A tyrosine on a beta strand marks this site, with acidic residues to one side of the interface and a helix bearing arginine and lysine. The target is a SWIM zinc finger family protein from Methanobrevibacter sp., possibly just one domain, and the binder is a nanobody. All structures and binding changes here are computational predictions, unconfirmed by measurement.

Target: MFILSHKKYGEFEDFDVSSESSPNTSYLVTIDHDEETCYCTCPDFRYRKDNLKFGGAKLDDNENHCKHIREVLNGSH

Starting nanobody: QVQLVESGGGLVQAGGSLRLSCTASGYDIVIHRDAWYRQAPGKERELVAAISGGGRTKYADSVKGRFTISRDNTKNTVSLQMDSLKPEDTAVYYCNAFIILLDSRSLDEFWGQGTQVTVSS

Modelled complex:
């Protein structure tokens, strides 16, 4: 999977990450640098946990990260 | 299309209270941060209070102990309880939110149209 684009907007940093299973599909990964949280719009992240109630998973909470978040946090792939 | 709908402004005497509400309308949204800003005539817009997706709150020094921000995630509503109001609190108050739009897969910033708060001496 690839990081297709990247932008920063205030405390937020957005990454457009390609889907491995659907080549013409991408997902948004958002990092909130003030709260030190992350969110991904992929189905795996959206439906696994109660993260939707609280704006995302903590950056250091690796068990609640999807593969797209891991790609963003571990650097360019 | 997402809209922020504000209510609760008006005229009140000094020492009084008002409660502002802001509801995010829309489908398939995740609200990431809510805030209230205010702008008095001839002044720049300033942050009054903010609440994160995780519930952490932040206040301007001028309103600490008098204003309380809260959010009801089941209704996508943020409120600002304003107690012990002073004439200096007179301003247009704006609701602000950062919202993830799930169908377009984007994070966008939204503003309400503003609601007037006037505190008479």
């Amino acid at each position: 999977m690839f990081i297709l684009s990247h932008k920063k907007y205030g405390e937020f940093e957005d990454f457009d990450v390609s889907s491995e299973s659907s080549p013409n599909t991408s997902y948004l990964v958002t990092i909130d640098h003030d709260e030190e949280t992350c969110y991904c719009t992929c189905p795996d992240f959206r439906y696994r946990k109660d993260n939707l109630k609280f704006g995302g998973a903590k950056l250091d909470d690796n068990e609640n990260h999807c593969k797209h978040i891991r790609e963003v946090l571990n650097g360019s792939h | 299309q997402v809209q922020l709908v504000e209510s609760g402004g008006g005229l009140v005497q000094a020492g009084g209270s008002l409660r502002l509400s802001c509801t995010a309308s829309g489908y398939d949204i995740v609200i990431h941060r809510d805030a209230w800003y205010r702008q008095a005539p001839g002044k720049e817009r300033e942050l009054v209070a903010a609440i994160s997706g995780g519930g952490r709150t932040k206040y301007a020094d001028s309103v600490k102990g008098r204003f309380t921000i809260s959010r009801d995630n089941t209704k996508n509503t943020v409120s600002l309880q304003m107690d012990s109001l002073k004439p200096e609190d007179t301003a247009v108050y704006y609701c602000n939110a950062f919202i993830i739009l799930l169908d377009s897969r984007s994070l966008d910033e939204f503003w309400g149209q503003g609601t007037q708060v006037t505190v008479s001496s």

Numbering is sequential along each chain, with no antibody scheme. Initially, binder Val30, His32 and Ile100 lie against that tyrosine, target Tyr39, while binder Arg33 and Arg56 form salt bridges with target Glu11 and Glu35. Each variant carries nanobody mutations and is compared with the parent, the best design so far.

## Variant 1

p.Gly53Pro/p.Ile100Leu ranks about level with the parent, which stays. In the parent, CDR2's Gly53 grazes target Phe54 and Gly55, and CDR3's Ile100 rests on target Tyr39. The variant has no reliable pose, so its contacts are unknown.

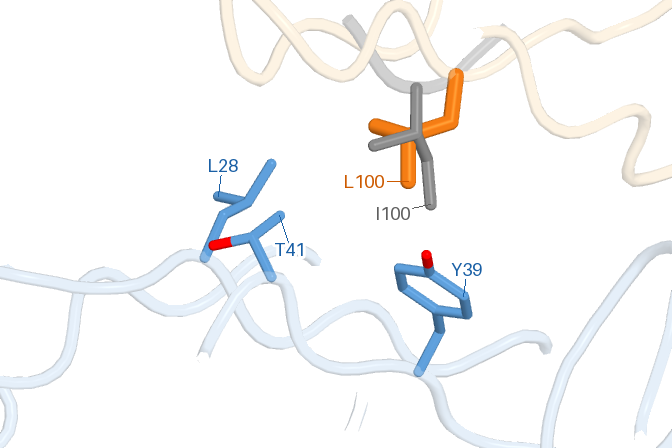
p.Ile100Leu near target Leu28, Tyr39 and Thr41, with the old side chain gray, the new one orange and target residues blue. In every panel, a dashed line is a polar contact in that particular model; only those that persist from model to model count as bonds in the text.

## Variant 2

p.Ser52Thr/p.Ile100Trp ranks worse and is dropped. Ser52 in CDR2 originally hydrogen-bonds to target Glu35. Threonine adds a methyl there, and tryptophan is much bulkier than the isoleucine on target Tyr39. Crowding is plausible, but the pose is too uncertain to tell.

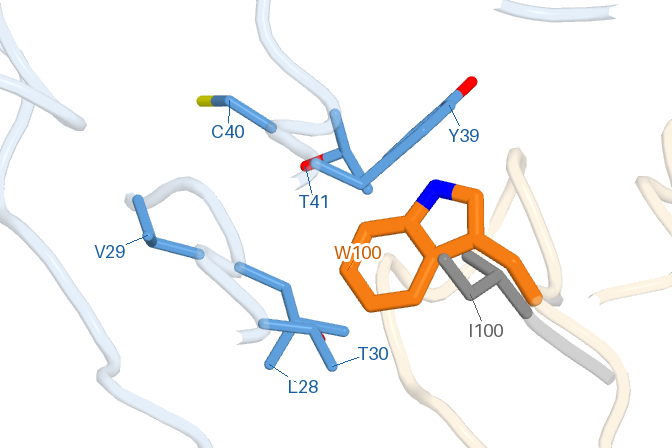
p.Ile100Trp, overlaid on the parent's pose, near target Leu28, Thr30 and Tyr39.

## Variant 3

p.His32Trp/p.Glu109Thr leaves predicted affinity about unchanged and is not kept. In CDR1, Trp32 retains histidine's contacts with target Phe12 and Tyr39 and spreads to target Thr30, Asp32, Cys38, Gly55 and Gly56. In CDR3, Thr109 loses glutamate's contact with target Tyr9. These changes may cancel.

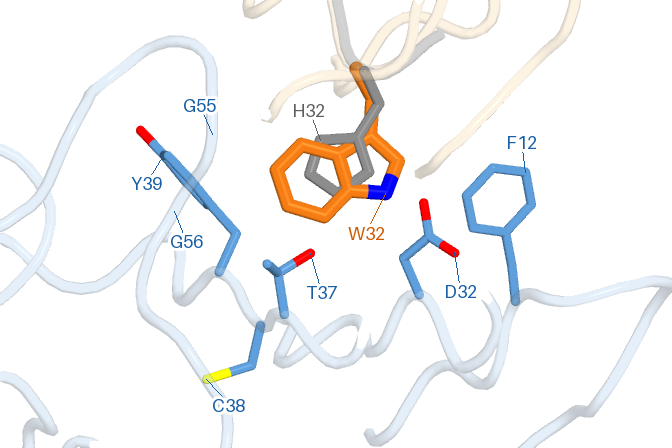
p.His32Trp among target Phe12, Asp32, Tyr39 and Gly55.

## Variant 4

p.Gly53Asn/p.Leu102Ile draws even in the prediction, so the parent stands. Asn53 settles against target Phe54 and Gly55, which glycine only brushed. In CDR3, Ile102 meets target Arg46 just as its isomer leucine did.

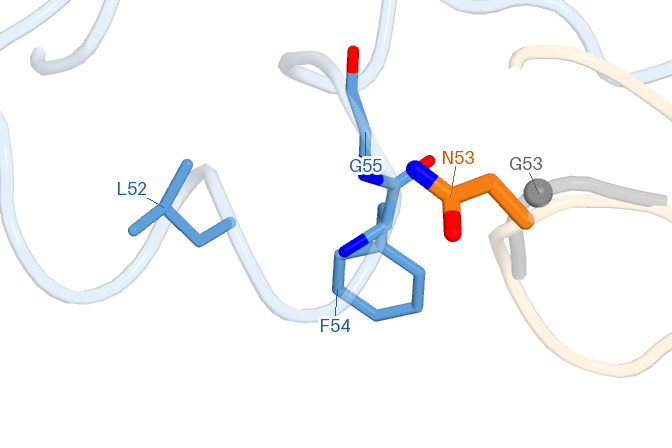
p.Gly53Asn beside target Phe54 and Gly55.

## Variant 5

p.His32Leu/p.Arg105Ser is expected to enhance affinity greatly and becomes the parent. Leu32 keeps the contact with target Phe12 and exchanges target Tyr39 for Gly55. In CDR3, Arg105's hydrogen bond to the target Ser26 backbone gives way to one from Ser105 to target Thr41. Leucine may suit the aromatic surface, and a short hydroxyl may bond with little loss of freedom, but neither mutation is tested alone.

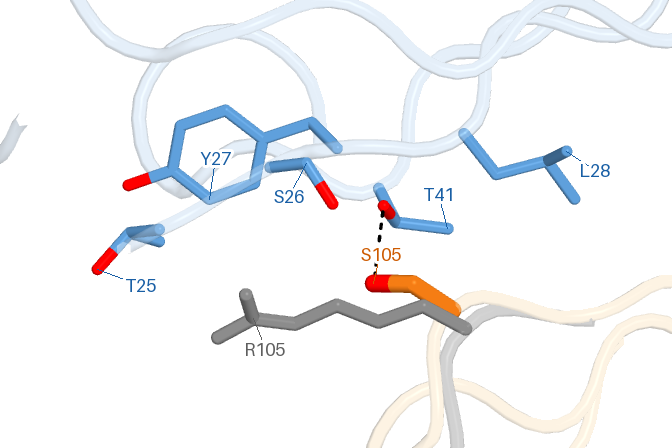
p.Arg105Ser near target Ser26 and Thr41.

## Variant 6

p.Ser105Gly/p.Asp108Gly comes out behind in the prediction and is discarded. Gly105 cannot make serine's hydrogen bond to target Thr41, while position 108 remains marginal to target Tyr9. The missing hydroxyl or a floppier CDR3 could outweigh binder Leu32's new contact with target Thr30.

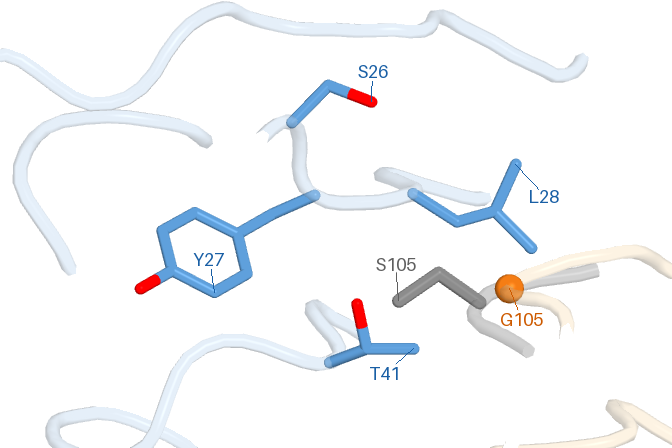
p.Ser105Gly near target Leu28 and Thr41.

## Variant 7

p.Gly53Ser/p.Ser106Arg ranks better and is carried forward. Both sites remain peripheral: Ser53 skims target Glu35, Phe54 and Gly55, and CDR3's Arg106 skims target Leu28. Elsewhere, binder Asp28 and Asp103 gain salt bridges with target Arg46, and binder Ser105 meets target Tyr27. The benefit may be indirect, through loop positioning.

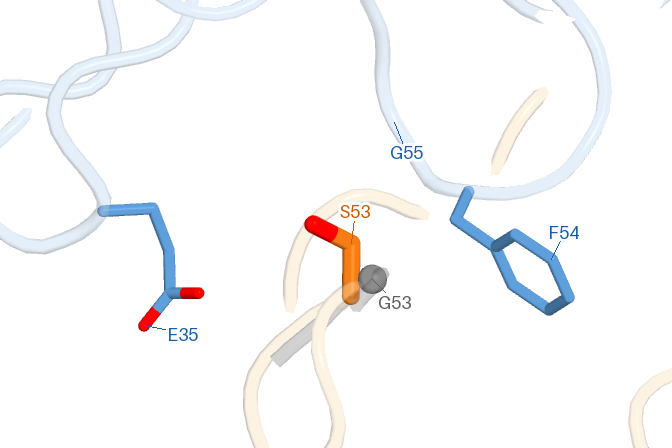
p.Gly53Ser beside target Glu35, Phe54 and Gly55.

## Variant 8

p.Ile100Thr/p.Ser105Arg is expected to reduce affinity sharply and is set aside. Smaller, polar Thr100 gives up isoleucine's packing on target Leu28 and Tyr39. Arg105 trades target Tyr27 and Thr41 for the Ser26 backbone, and the salt bridges to target Arg46 disappear. Lost hydrophobic cover is a plausible contributor.

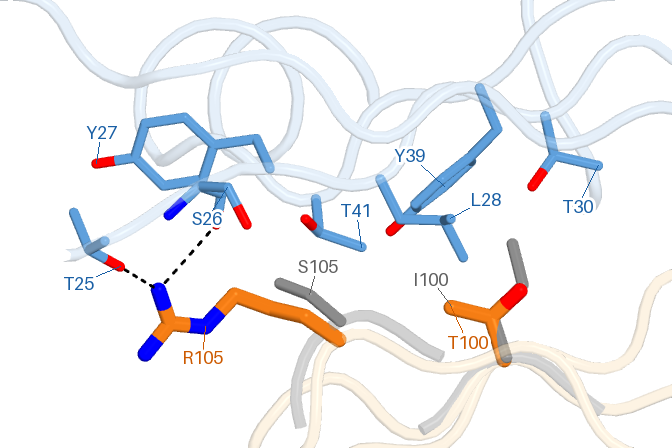
p.Ile100Thr/p.Ser105Arg near target Ser26, Leu28, Tyr39 and Thr41.

## Variant 9

p.Leu102Asp/p.Arg106Met ranks far worse, leaving the parent in place. Leu102 lay against target Tyr39, Thr41 and Arg46. Asp102 hydrogen-bonds to that tyrosine but loses the threonine and forms no salt bridge with the arginine. Met106 stays peripheral, and binder Asp103 loses its bridge to target Arg46. Stripping water from a carboxylate may cost more than the new bond repays.

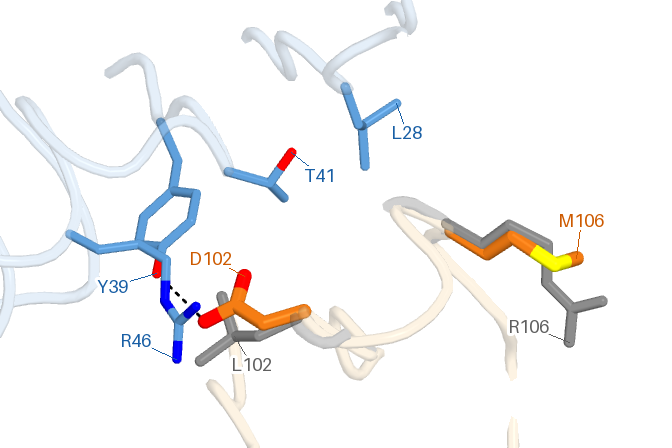
p.Leu102Asp/p.Arg106Met near target Leu28, Tyr39, Thr41 and Arg46.

## Variant 10

p.Val30Arg/p.Ser105Arg falls behind in the prediction and is not kept. In CDR1, Arg30 lies on target Tyr39 as valine did. Arg105 keeps serine's packing but moves the hydrogen bond from target Thr41 to the Ser26 backbone, and binder Ile100 leaves target Leu28. Added positive charge near the target's basic helix may be unfavorable.

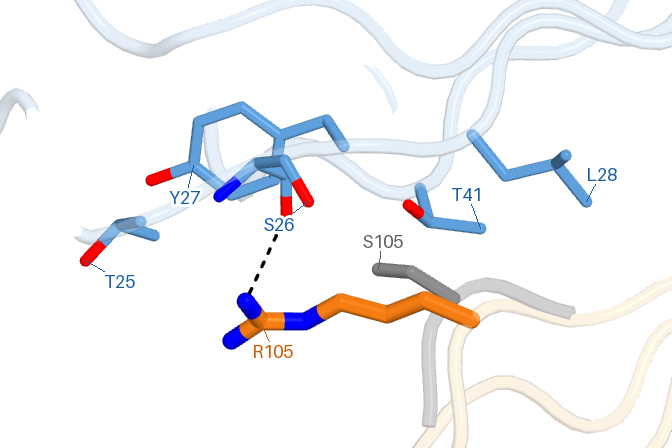
p.Ser105Arg near target Ser26, Tyr27 and Thr41.

## Variant 11

p.Phe98His/p.Leu107Arg, both in CDR3, comes out ahead in the prediction and becomes the parent. His98 preserves phenylalanine's contacts with target Tyr9 and Phe12. Arg107 rests on target Phe12 and Asp14 as leucine did, and adds a salt bridge to the aspartate. That pairing is a likely explanation, though the histidine may contribute.

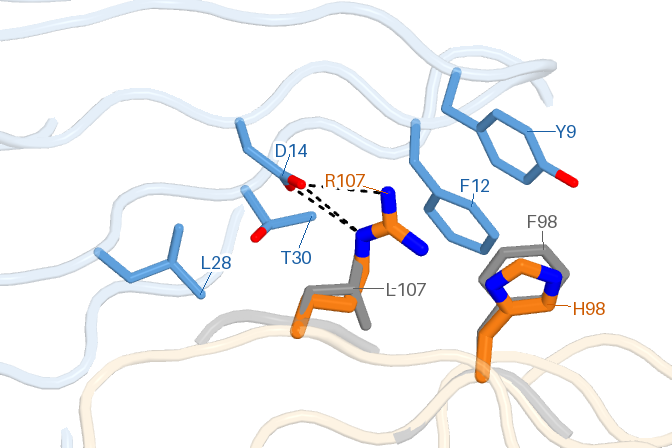
p.Phe98His/p.Leu107Arg near target Tyr9, Phe12 and Asp14.

## Variant 12

p.Gly54Val/p.Leu102Phe is expected to enhance affinity and is adopted. In CDR2, Val54 packs against target Glu35 and Phe54, where glycine had little to offer. Phe102 keeps target Thr41 and Arg46 and exchanges Tyr39 for Lys49; aromatic rings often suit such long basic side chains. Binder Asp28 gains a salt bridge to target Lys49, and binder Val30 reaches target Lys49 and Gly55. These gains apparently outweigh lost contacts with target Tyr27 and Leu28.

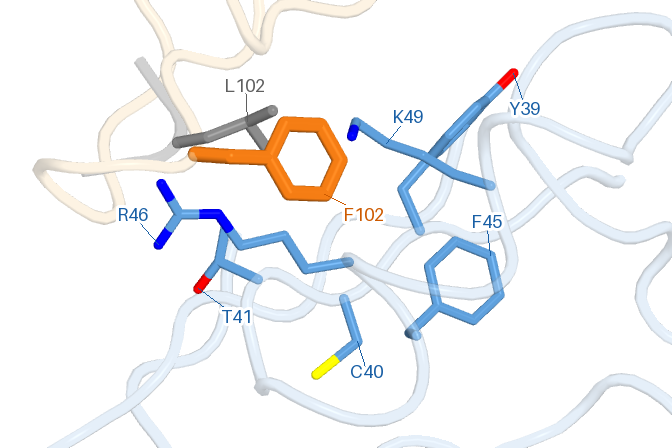
p.Leu102Phe near target Thr41, Arg46 and Lys49.

## Variant 13

p.Asp28Ser/p.His98Tyr ranks worse and is dropped. In CDR1, Ser28 offers a hydrogen bond to target Arg46 in place of salt bridges to Arg46 and Lys49. Tyr98 touches target Phe12 as histidine did. Other packing shifts too, but the lost charge is the likeliest cause.

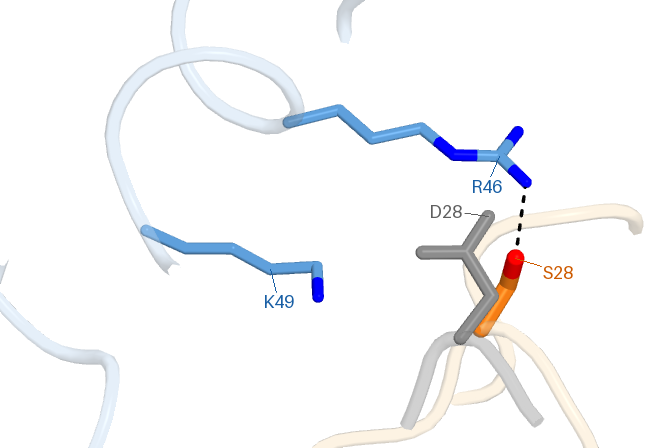
p.Asp28Ser facing target Arg46 and Lys49.

## Variant 14

p.Ser53Leu/p.Val54Ile comes out far behind in the prediction and is discarded. In this parent, Ser53 hydrogen-bonds to target Tyr39 and lies against Phe54. Leu53 loses both and meets target Gly55 and Gly56, while Ile54 makes only glancing contact. Binder Asp28 and Val30 also lose target Lys49, suggesting that the extra bulk displaces the loops.

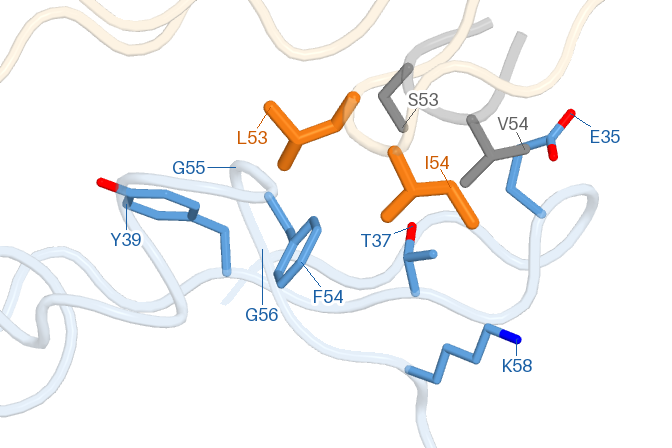
p.Ser53Leu/p.Val54Ile near target Glu35, Tyr39, Phe54 and Gly55.

## Variant 15

p.Val54Ile/p.Ser105Arg ranks about the same, and the parent remains. Ile54 preserves valine's packing on target Glu35 and Phe54, which points to Leu53 as the likelier problem in variant 14. Arg105 again bonds to the target Ser26 backbone while lying on Tyr27 and Thr41. Arginine thus seems tolerable here, so it cannot simply be blamed for variants 8 and 10.

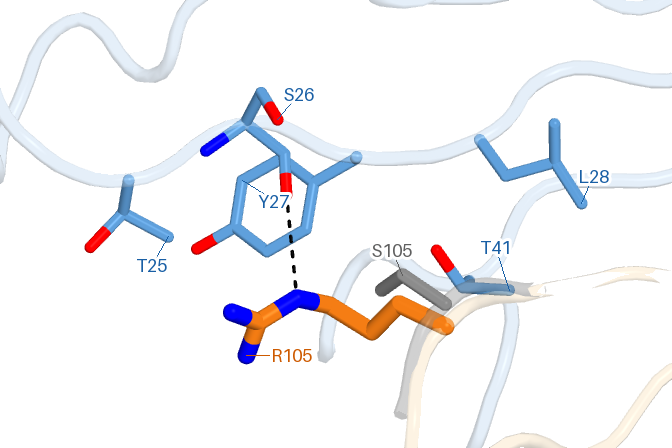
p.Ser105Arg beside target Ser26, Tyr27 and Thr41.

## Variant 16

p.Arg56Ser/p.Arg106Lys is expected to reduce affinity greatly and is not kept. In CDR2, Ser56 replaces arginine's packing and salt bridge at target Glu35 with a hydrogen bond, and binder Val30 loses target Lys49 and Gly55. Lys106 stays peripheral. The lost ion pair probably matters, although an indirect role for Arg106 remains possible.

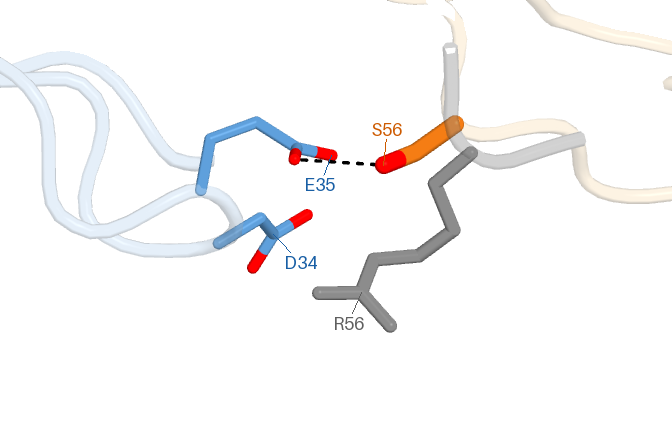
p.Arg56Ser near target Asp34 and Glu35.

## What the predictions favor

The best design is variant 12, which also inherits the mutations of variants 5, 7 and 11. It ranks far better than the start, with a confidently modelled interface.

Final nanobody: QVQLVESGGGLVQAGGSLRLSCTASGYDIVILRDAWYRQAPGKERELVAAISSVGRTKYADSVKGRFTISRDNTKNTVSLQMDSLKPEDTAVYYCNAHIILFDSSRRDEFWGQGTQVTVSS

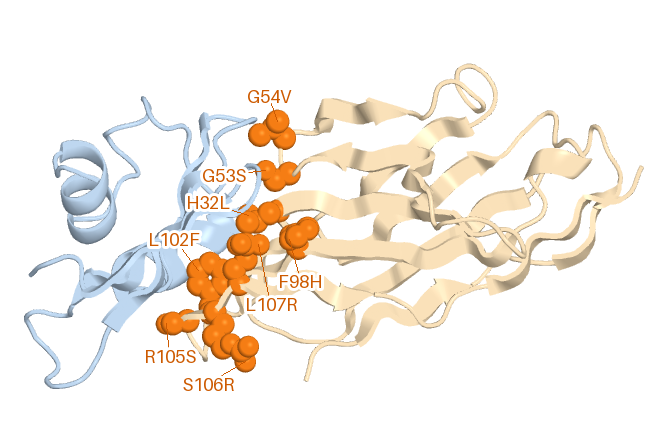
The final complex, with the target pale blue, the binder pale orange and side chains that differ from the start as orange spheres.

The predictions favor a nonpolar center: binder Val30, Leu32 and Ile100 cover target Tyr39, with Leu32 and His98 on target Phe12. Nearby, binder Val54 meets target Phe54, and binder Phe102 meets target Arg46 and Lys49. Small hydroxyls fit at binder positions 53 and 105, bonding to target Tyr39 and Thr41, though 105 also appears to accept arginine.

Around this center, they favor complementary charges: binder Arg33, Arg56 and Arg107 against target Glu11, Glu35 and Asp14, and binder Asp28 against target Arg46 and Lys49.

Since mutations come in pairs, the cautions are inferences. The predictions argue against neutralizing binder position 28 or 56, and against arginine at 30, leucine at 53, threonine or tryptophan at 100, aspartate at 102 and glycine at 105.